Designing a minibinder against the thioesterase THEM4

A proline in the long loop near the N-terminus of the target, acyl-coenzyme A thioesterase THEM4 from Pseudomonadota, sits at the center of this binding site. The starting design, a helical minibinder of 64 residues, surrounds it with aromatic and aliphatic side chains. All structures and binding outcomes described here are computed predictions, with nothing measured in a laboratory.

Target sequence: MNDALPSKPPILPRAPGGEVILCAECIRRGGCRLGITKEGIIGEHRTETLLMCPKDHEGGAGVAHGGWTASVIDEALGHLPLLCGQMTVTAKLSVEFVRPVPIERPLKLVAWRERVERNRWINAGELTLVSTGVVLARAHGEFAMRDQTRHFEKFREWIAAEENGG

Starting binder sequence: MYEHFAKQLEEYLIEQAKGDKEMIKVAKEIAKEFLEEFKKEPELLLMLWNKKIDKFWEELAKHR

Structure prediction before any mutation:
């Protein structure tokens, strides 16, 4: 007996440049607060992200704060599984700062999956200066698989319990 | 940006209606519900998005 409905094709909400935006403040602003303006799949388990570091994320002397660099890397490497249909949360992130990252200059961030280990995607990425192609930062990260429908419930339950002290 | 995501959902659901006039009306109603709820709680984008898609499939099952 085969009464099955047609399978539902997967779909992920995407901003006009293809970027994944999940932050409420970014949604209210109409754009990514970290400066991402385009994001898309360029191969099997491989993405490309276009961005600029906003002026207010300067660490000093026209150079992006290292935390901003880590933040956009975390976004891109974490968006990769989601764009492939698998929600994850960051478990580990390691960033190598190769050269100073300029604010307000076009940057490109390529992310790819190196492998899957148990319930983790092991992803890597490179941040480059668009004008020259020079590598500014490299990264690796581990992204733990989660159930999309229950993730936020579990967080809300955990933080409420933790703050009540048991 | 709210309207952009709601339009994206509407277009997806209408495509799944496969020209069925009643299901197209259901798709538009669900996208409107999504927009109203999403504006109130934008942090819940993925949850609301998936919930409304599941609602559409439930209605499609009843329709057949």

That proline is target Pro13, and it meets binder Phe5, Leu45, Leu46 and Trp49. From the binder's first helix, His4 and Gln8 hydrogen-bond to the backbone of target Arg14, and Tyr12 to that of target Pro9. Binder Tyr2, Phe38 and Pro42 rest against Ile27 on a target helix. Each candidate is made from the best design so far, called the reference, and compared with it. The starting design is the first reference.

With Tyr12Trp + Leu44Asp + Trp57Phe, the predicted interface is likely worse than that of the reference. Tryptophan at position 12 still touches target Pro9 and Ile11 but loses the backbone hydrogen bond. In the third helix, the smaller Phe57 keeps target Lys8 and gives up Ser7. Loop position 44 has no stable contact before or after. Elsewhere, binder Gln16 leaves target Pro9, while binder Glu43 gains a contact with target Ala24 and a salt bridge to Arg28. The losses seem to outweigh the gains, and the mutations are dropped.

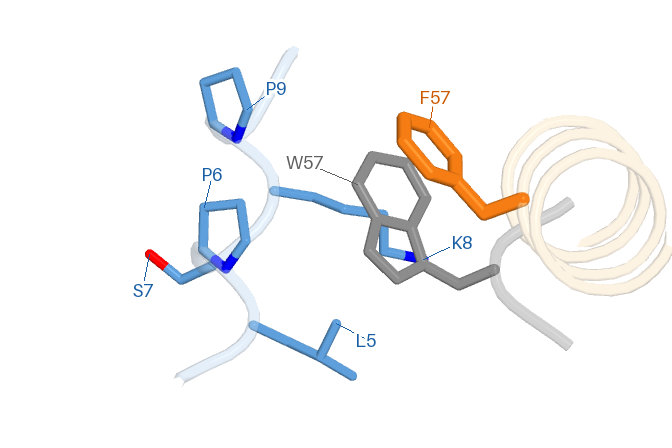
Trp57Phe beside target Leu5 through Pro9, with the old side chain in gray, the new one in orange and target residues in blue. These views use one predicted model apiece and draw its polar contacts as dashes; the text counts only contacts that most of the models share.

Think of Phe5Ala + Gln8Leu + Leu46Val as a large downgrade to predicted binding. In the reference, Phe5 lies against target Pro13, Arg14 and Ala15, Gln8 bonds to the Arg14 backbone, and Leu46 touches target Pro13 and Leu22. The candidate cannot be placed reliably on the target, so its contacts are unknown. Shrinking two hydrophobic side chains while removing a hydrogen-bonding amide plausibly undermines the center of the site. The reference stays.

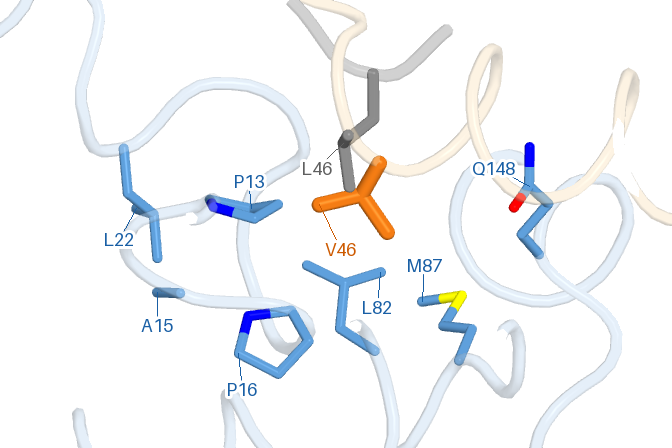
Leu46Val with target residues including Pro13, Leu22 and Leu82.

Predicted affinity following Trp49Phe + Ala61Lys + Arg64Trp turns out higher. In the third helix, Phe49 keeps target Ile11 and Pro13, although it loses Leu12 and the hydrogen bond that tryptophan makes to the Ile11 backbone. Lys61 rests against target Leu5, which alanine only grazes. At the binder's tail, Trp64 covers target Met1, Leu5 and Pro6, where arginine reaches only Leu5. A broad indole ring and lysine's long carbon chain should both suit this nonpolar patch, but their contributions cannot be separated. All three mutations carry forward into the new reference.

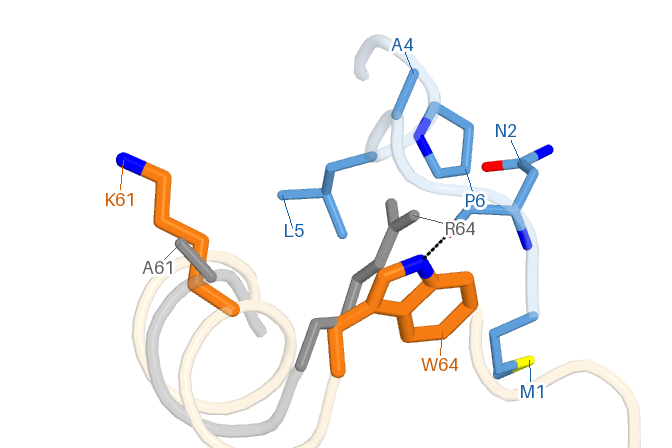
Arg64Trp and Ala61Lys with target Met1, Asn2, Ala4, Leu5 and Pro6.

Modelled binding with Leu46Lys + Phe49Trp + Lys61Gly worsens greatly. Trp49 recovers its earlier contacts, but Lys46 leaves target Pro13 and Leu22 to hydrogen-bond with target His79, and Gly61 hardly reaches target Leu5. Despite some new contacts elsewhere, binder Met1 and Tyr2 come away from target Ile21, Gly30 and Ile27. A charge in a nonpolar patch may shift the binder, and glycine may loosen the third helix. None of this is kept.

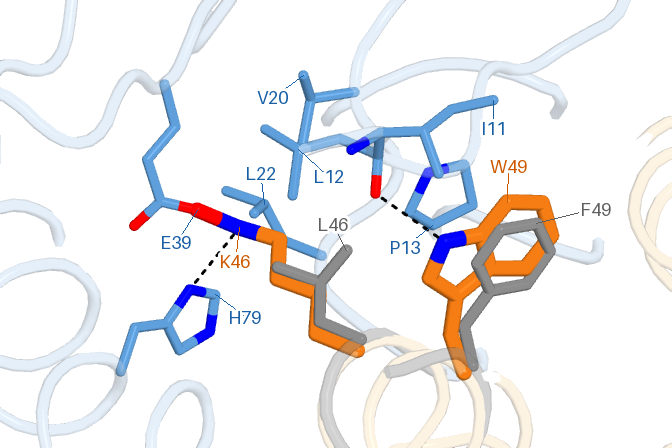
Leu46Lys and Phe49Trp near target Ile11, Pro13, Leu22 and His79, with the old binder laid onto the new pose.

For Met47Phe + Trp57Phe + Trp64Arg, the computed interface is likely far worse than that of the reference. Position 47, in the third helix, has no lasting contact in either form. The reference's Trp57 lies along target Leu5, Ser7, Lys8 and Pro9 and hydrogen-bonds to the Pro6 backbone, whereas phenylalanine, smaller and lacking a donor, retains only Lys8. Arg64 holds none of tryptophan's contacts, and binder Leu60 loses target Leu5. This end of the interface largely comes apart, and the reference stands.

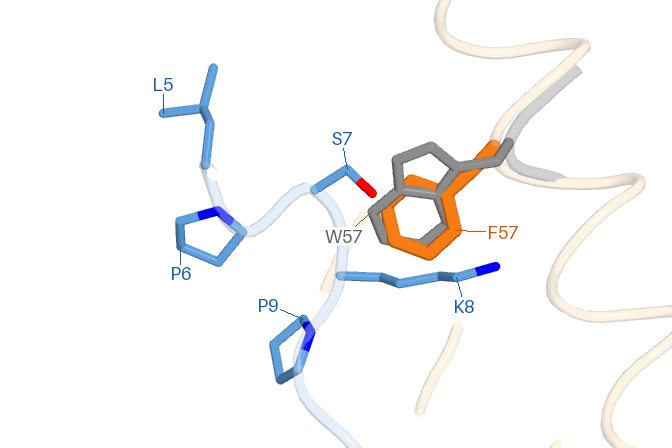
Trp57Phe with target Leu5, Pro6, Ser7, Lys8 and Pro9.

Think of Met1Leu as a roughly neutral mutation for predicted binding. At the binder's N-terminus, leucine keeps methionine's contacts with target Ile21 and Gly30 and adds Ala15 and Ile27. Other binder residues pick up target Arg28 and Leu82 but lose target Ser7 and Met1. Either hydrophobic side chain appears to serve here, and the reference keeps its methionine.

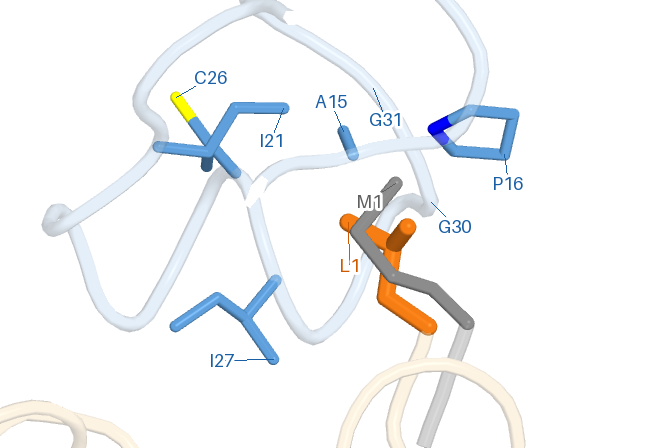
Met1Leu among target residues including Ala15, Ile21, Ile27 and Gly30.

Expected affinity following Tyr12Asn turns out much lower. Asparagine still touches target Ile11 but loses both the packing against Pro9 and the hydrogen bond to its backbone. Although an amide can form such bonds, this one is probably too short to span the gap from the first helix. Tyr12 stays.

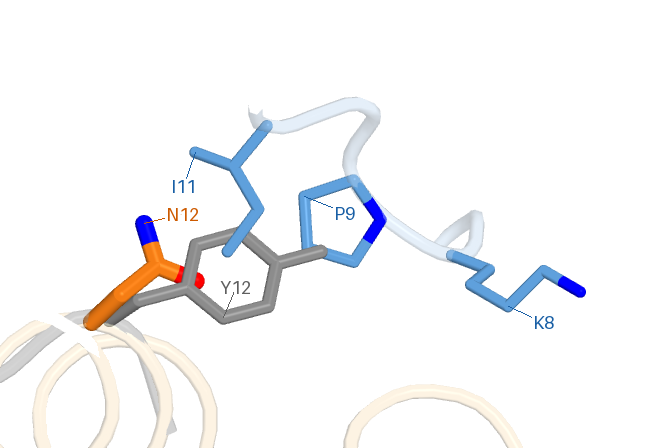
Tyr12Asn with target Lys8, Pro9 and Ile11.

Predicted binding with Leu46Pro + Phe49Leu + Asp54Phe worsens sharply. No dependable arrangement of the complex emerges, so only the old contacts can guide us. Leu46 and Phe49 flank target Pro13, and Asp54 forms a salt bridge with target Lys8. Proline may distort the third helix, leucine offers less surface than an aromatic ring, and phenylalanine cannot pair with lysine as a carboxylate does. Any of these could contribute, and all are discarded.

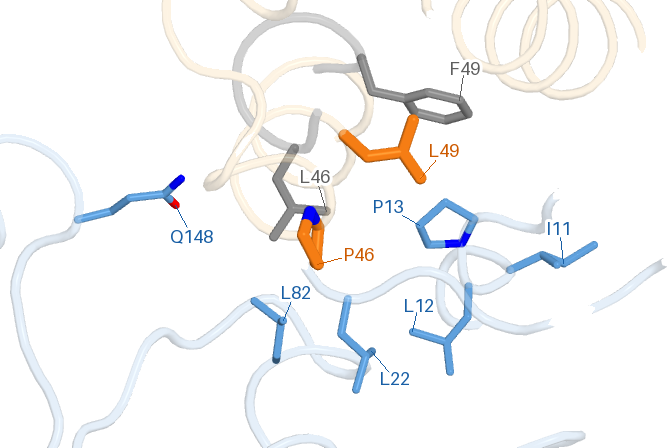
Leu46Pro and Phe49Leu with target residues including Ile11, Pro13, Leu22 and Leu82.

The modelled interface for Phe49Asn is likely far worse than that of the reference. This mutation alone leaves the binder without a trustworthy placement. Phe49 lies against target Ile11 and Pro13, and a small polar amide is presumably a poor partner for their hydrocarbon surfaces. The reference is unchanged.

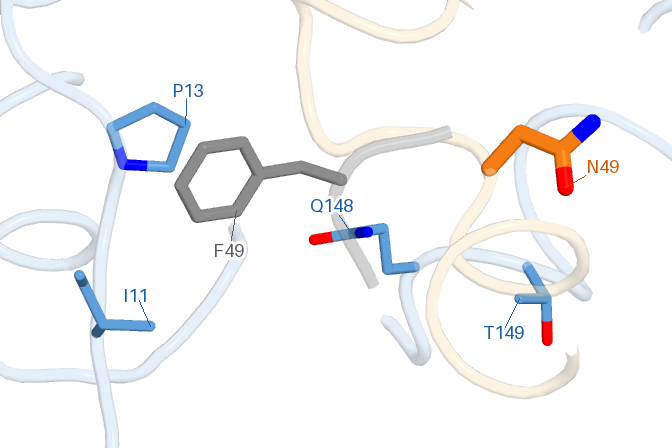
Phe49Asn near target Ile11, Pro13, Gln148 and Thr149, with the candidate laid onto the earlier design's pose.

Phe49Met amounts to a large downgrade to computed binding. Methionine keeps target Pro13 but loses Ile11, and binder Gln8 slips off Pro13. Binder Ile53 now meets target Ile11 and binder Glu43 pairs with target Arg28, without making up the difference. Being hydrophobic seems insufficient at position 49: a broad, rigid ring may bridge Ile11 and Pro13 better than a flexible chain can. Phe49 is retained.

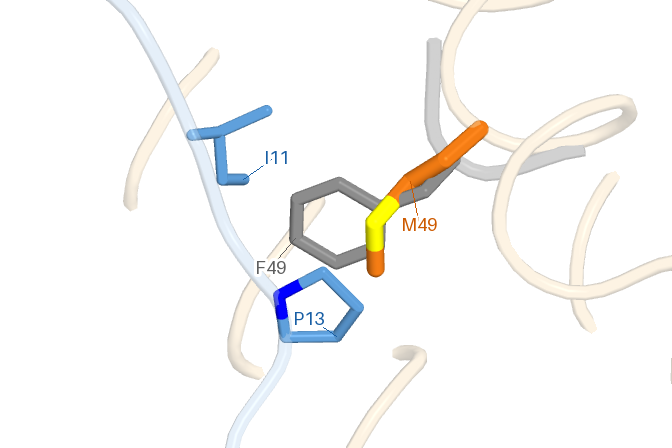
Phe49Met with target Ile11 and Pro13.

Predicted affinity following Ile53Tyr turns out far lower. In the reference, this third-helix isoleucine only brushes target Lys8 and Ile11, and the candidate has no reliable bound structure, so contacts do not explain the loss. Tyrosine might crowd the target loop or disturb the binder's own packing. Ile53 remains.

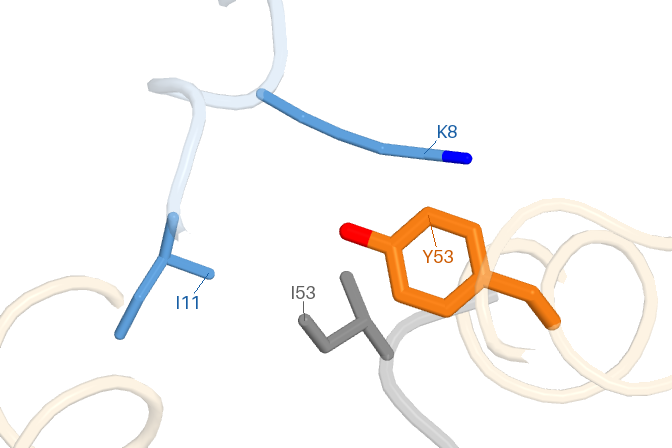
Ile53Tyr near target Lys8 and Ile11, with the candidate laid onto the earlier design's pose.

Binding with Met1Ala + Ile53Tyr + Leu60Tyr is expected to worsen greatly. Again, the binder's position is uncertain. Alanine removes most of the side chain that meets target Ile21 and Gly30, and Tyr60 puts a larger, more polar group where leucine meets target Leu5. Since Ile53Tyr causes a large predicted loss alone, this candidate says little about the other two mutations, and it is set aside.

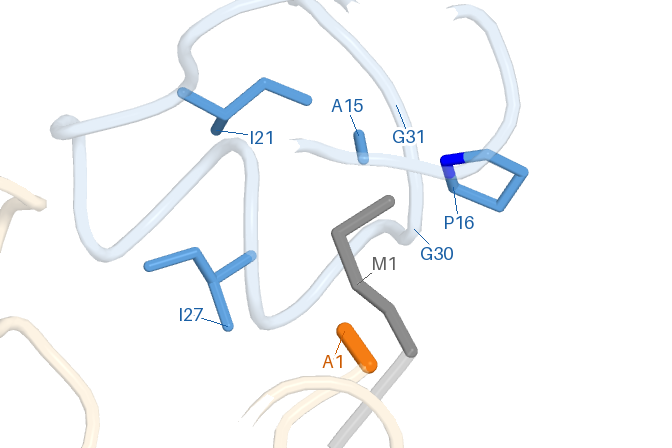
Met1Ala near target Ile21, Ile27 and Gly30, with the candidate laid onto the earlier design's pose.

With Tyr12Phe + Leu60Phe + Trp64Tyr, the predicted interface is likely worse than that of the reference. Phe12 preserves the packing against target Pro9 and Ile11 but, lacking the hydroxyl, loses the backbone hydrogen bond. Phe60 and Tyr64 make no persistent contact, giving up the patch around target Leu5. Aromatic character alone apparently does not ensure a fit, and the reference stays.

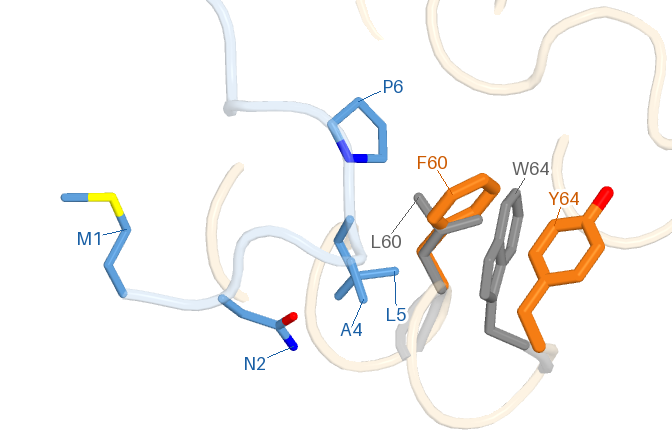
Trp64Tyr and Leu60Phe with target Met1, Asn2, Ala4, Leu5 and Pro6.

Think of Gln8Phe as a downgrade to modelled binding. From the first helix, glutamine touches target Pro13 and hydrogen-bonds to the Arg14 backbone. Phenylalanine spreads across target Ile11, Leu12, Pro13 and Arg14 but cannot make that bond. Wider contact may not repay the cost of leaving a polar backbone group without its partner. Gln8 is kept.

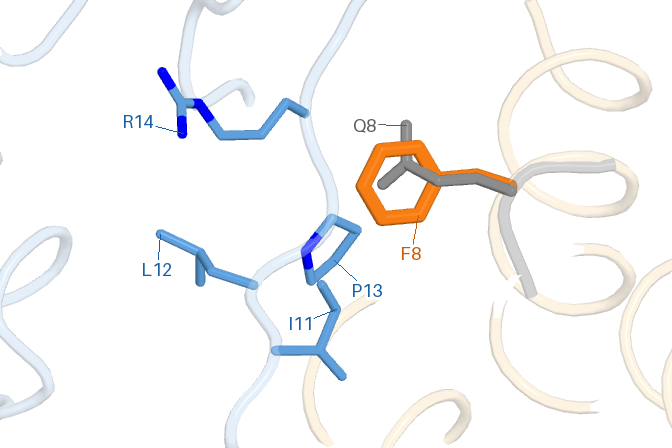
Gln8Phe with target Ile11, Leu12, Pro13 and Arg14.

Computed affinity following Phe38Leu + Trp57Phe + Trp64Arg turns out far lower. In the second helix, the smaller Leu38 no longer holds target Ile27. Neither Phe57 nor Arg64 keeps a stable contact with the target's N-terminal loop, where both tryptophans lie in the reference. Binder Tyr12 and Gln16 also lose target Pro9, while binder Met1 gains only target Ala15. Removing three large rings seems to loosen the interface beyond the mutated positions, and the candidate is dropped.

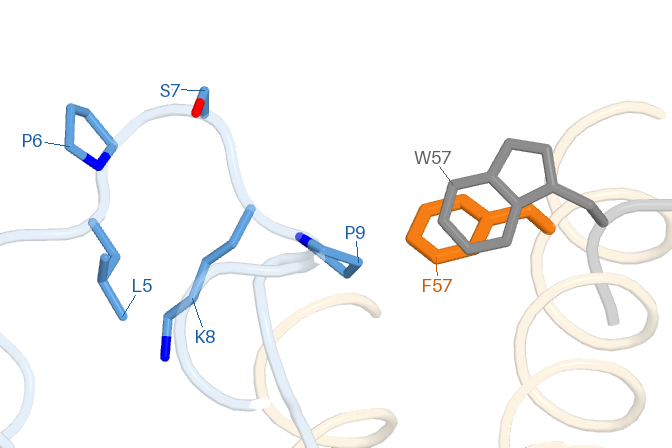
Trp57Phe alongside target Leu5, Pro6, Ser7, Lys8 and Pro9.

Predicted binding with Asn50Tyr improves. Asparagine, in the third helix, only skims target Gln148. Tyrosine lies against target Ile11 and hydrogen-bonds to its backbone, giving the binder a polar link to that residue like the one lost with Trp49Phe. The gain plausibly comes from combining a ring for packing with a hydroxyl for bonding. This candidate becomes the reference.

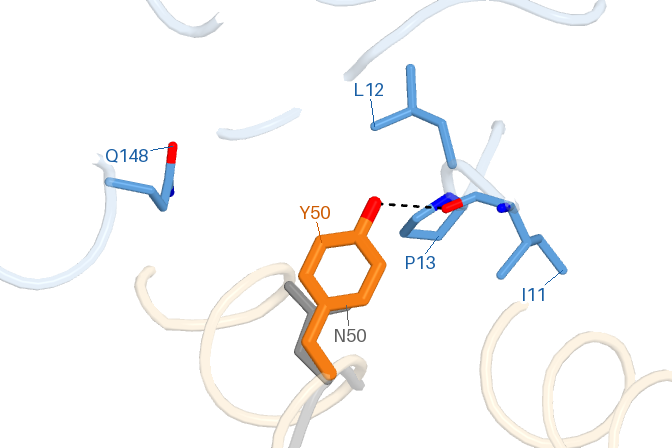
Asn50Tyr with target Ile11, Leu12, Pro13 and Gln148.

The best design overall carries Trp49Phe + Asn50Tyr + Ala61Lys + Arg64Trp. Its predicted binding is far better than that of the starting design, and its interface is modelled with confidence. In this complex, binder Trp64 spans target Asp3 through Pro6 and hydrogen-bonds to the Asp3 backbone.

Final binder sequence: MYEHFAKQLEEYLIEQAKGDKEMIKVAKEIAKEFLEEFKKEPELLLMLFYKKIDKFWEELKKHW

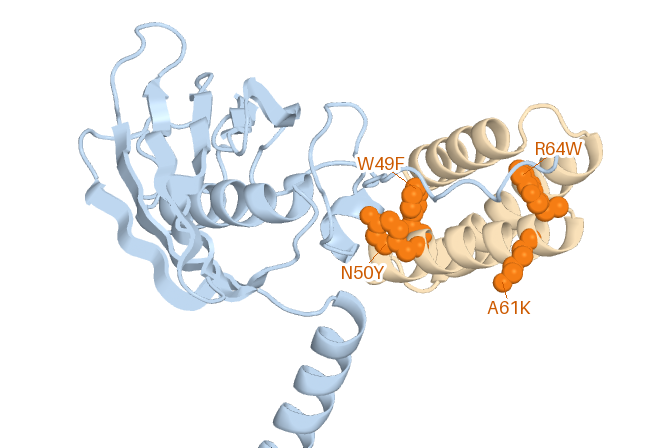
The whole final complex, with the target in pale blue, the binder in pale orange and the side chains that differ from the start as orange spheres.

The predictions favor a binder that follows the target's N-terminal loop, covering its nonpolar side chains and hydrogen-bonding to its backbone. Around target Pro13, that means binder Phe5, Leu45 and Leu46, with an aromatic ring at position 49. Binder His4, Gln8, Tyr12 and Tyr50 supply polar groups that reach the target backbone. Toward target Leu5, the favored arrangement has tryptophans at binder positions 57 and 64, supported by Leu60 and Lys61, while Asp54 pairs with target Lys8. Near target Ile27, it keeps binder Tyr2, Phe38 and Pro42, with either methionine or leucine at position 1.

The predictions disfavor asparagine or methionine at binder position 49, a short amide at 12, a bulky tyrosine at 53, and trading the hydrogen bond of Gln8 for more packing. Replacing Leu46, Trp57 or Trp64 also looks risky, although that evidence comes only from combined mutations.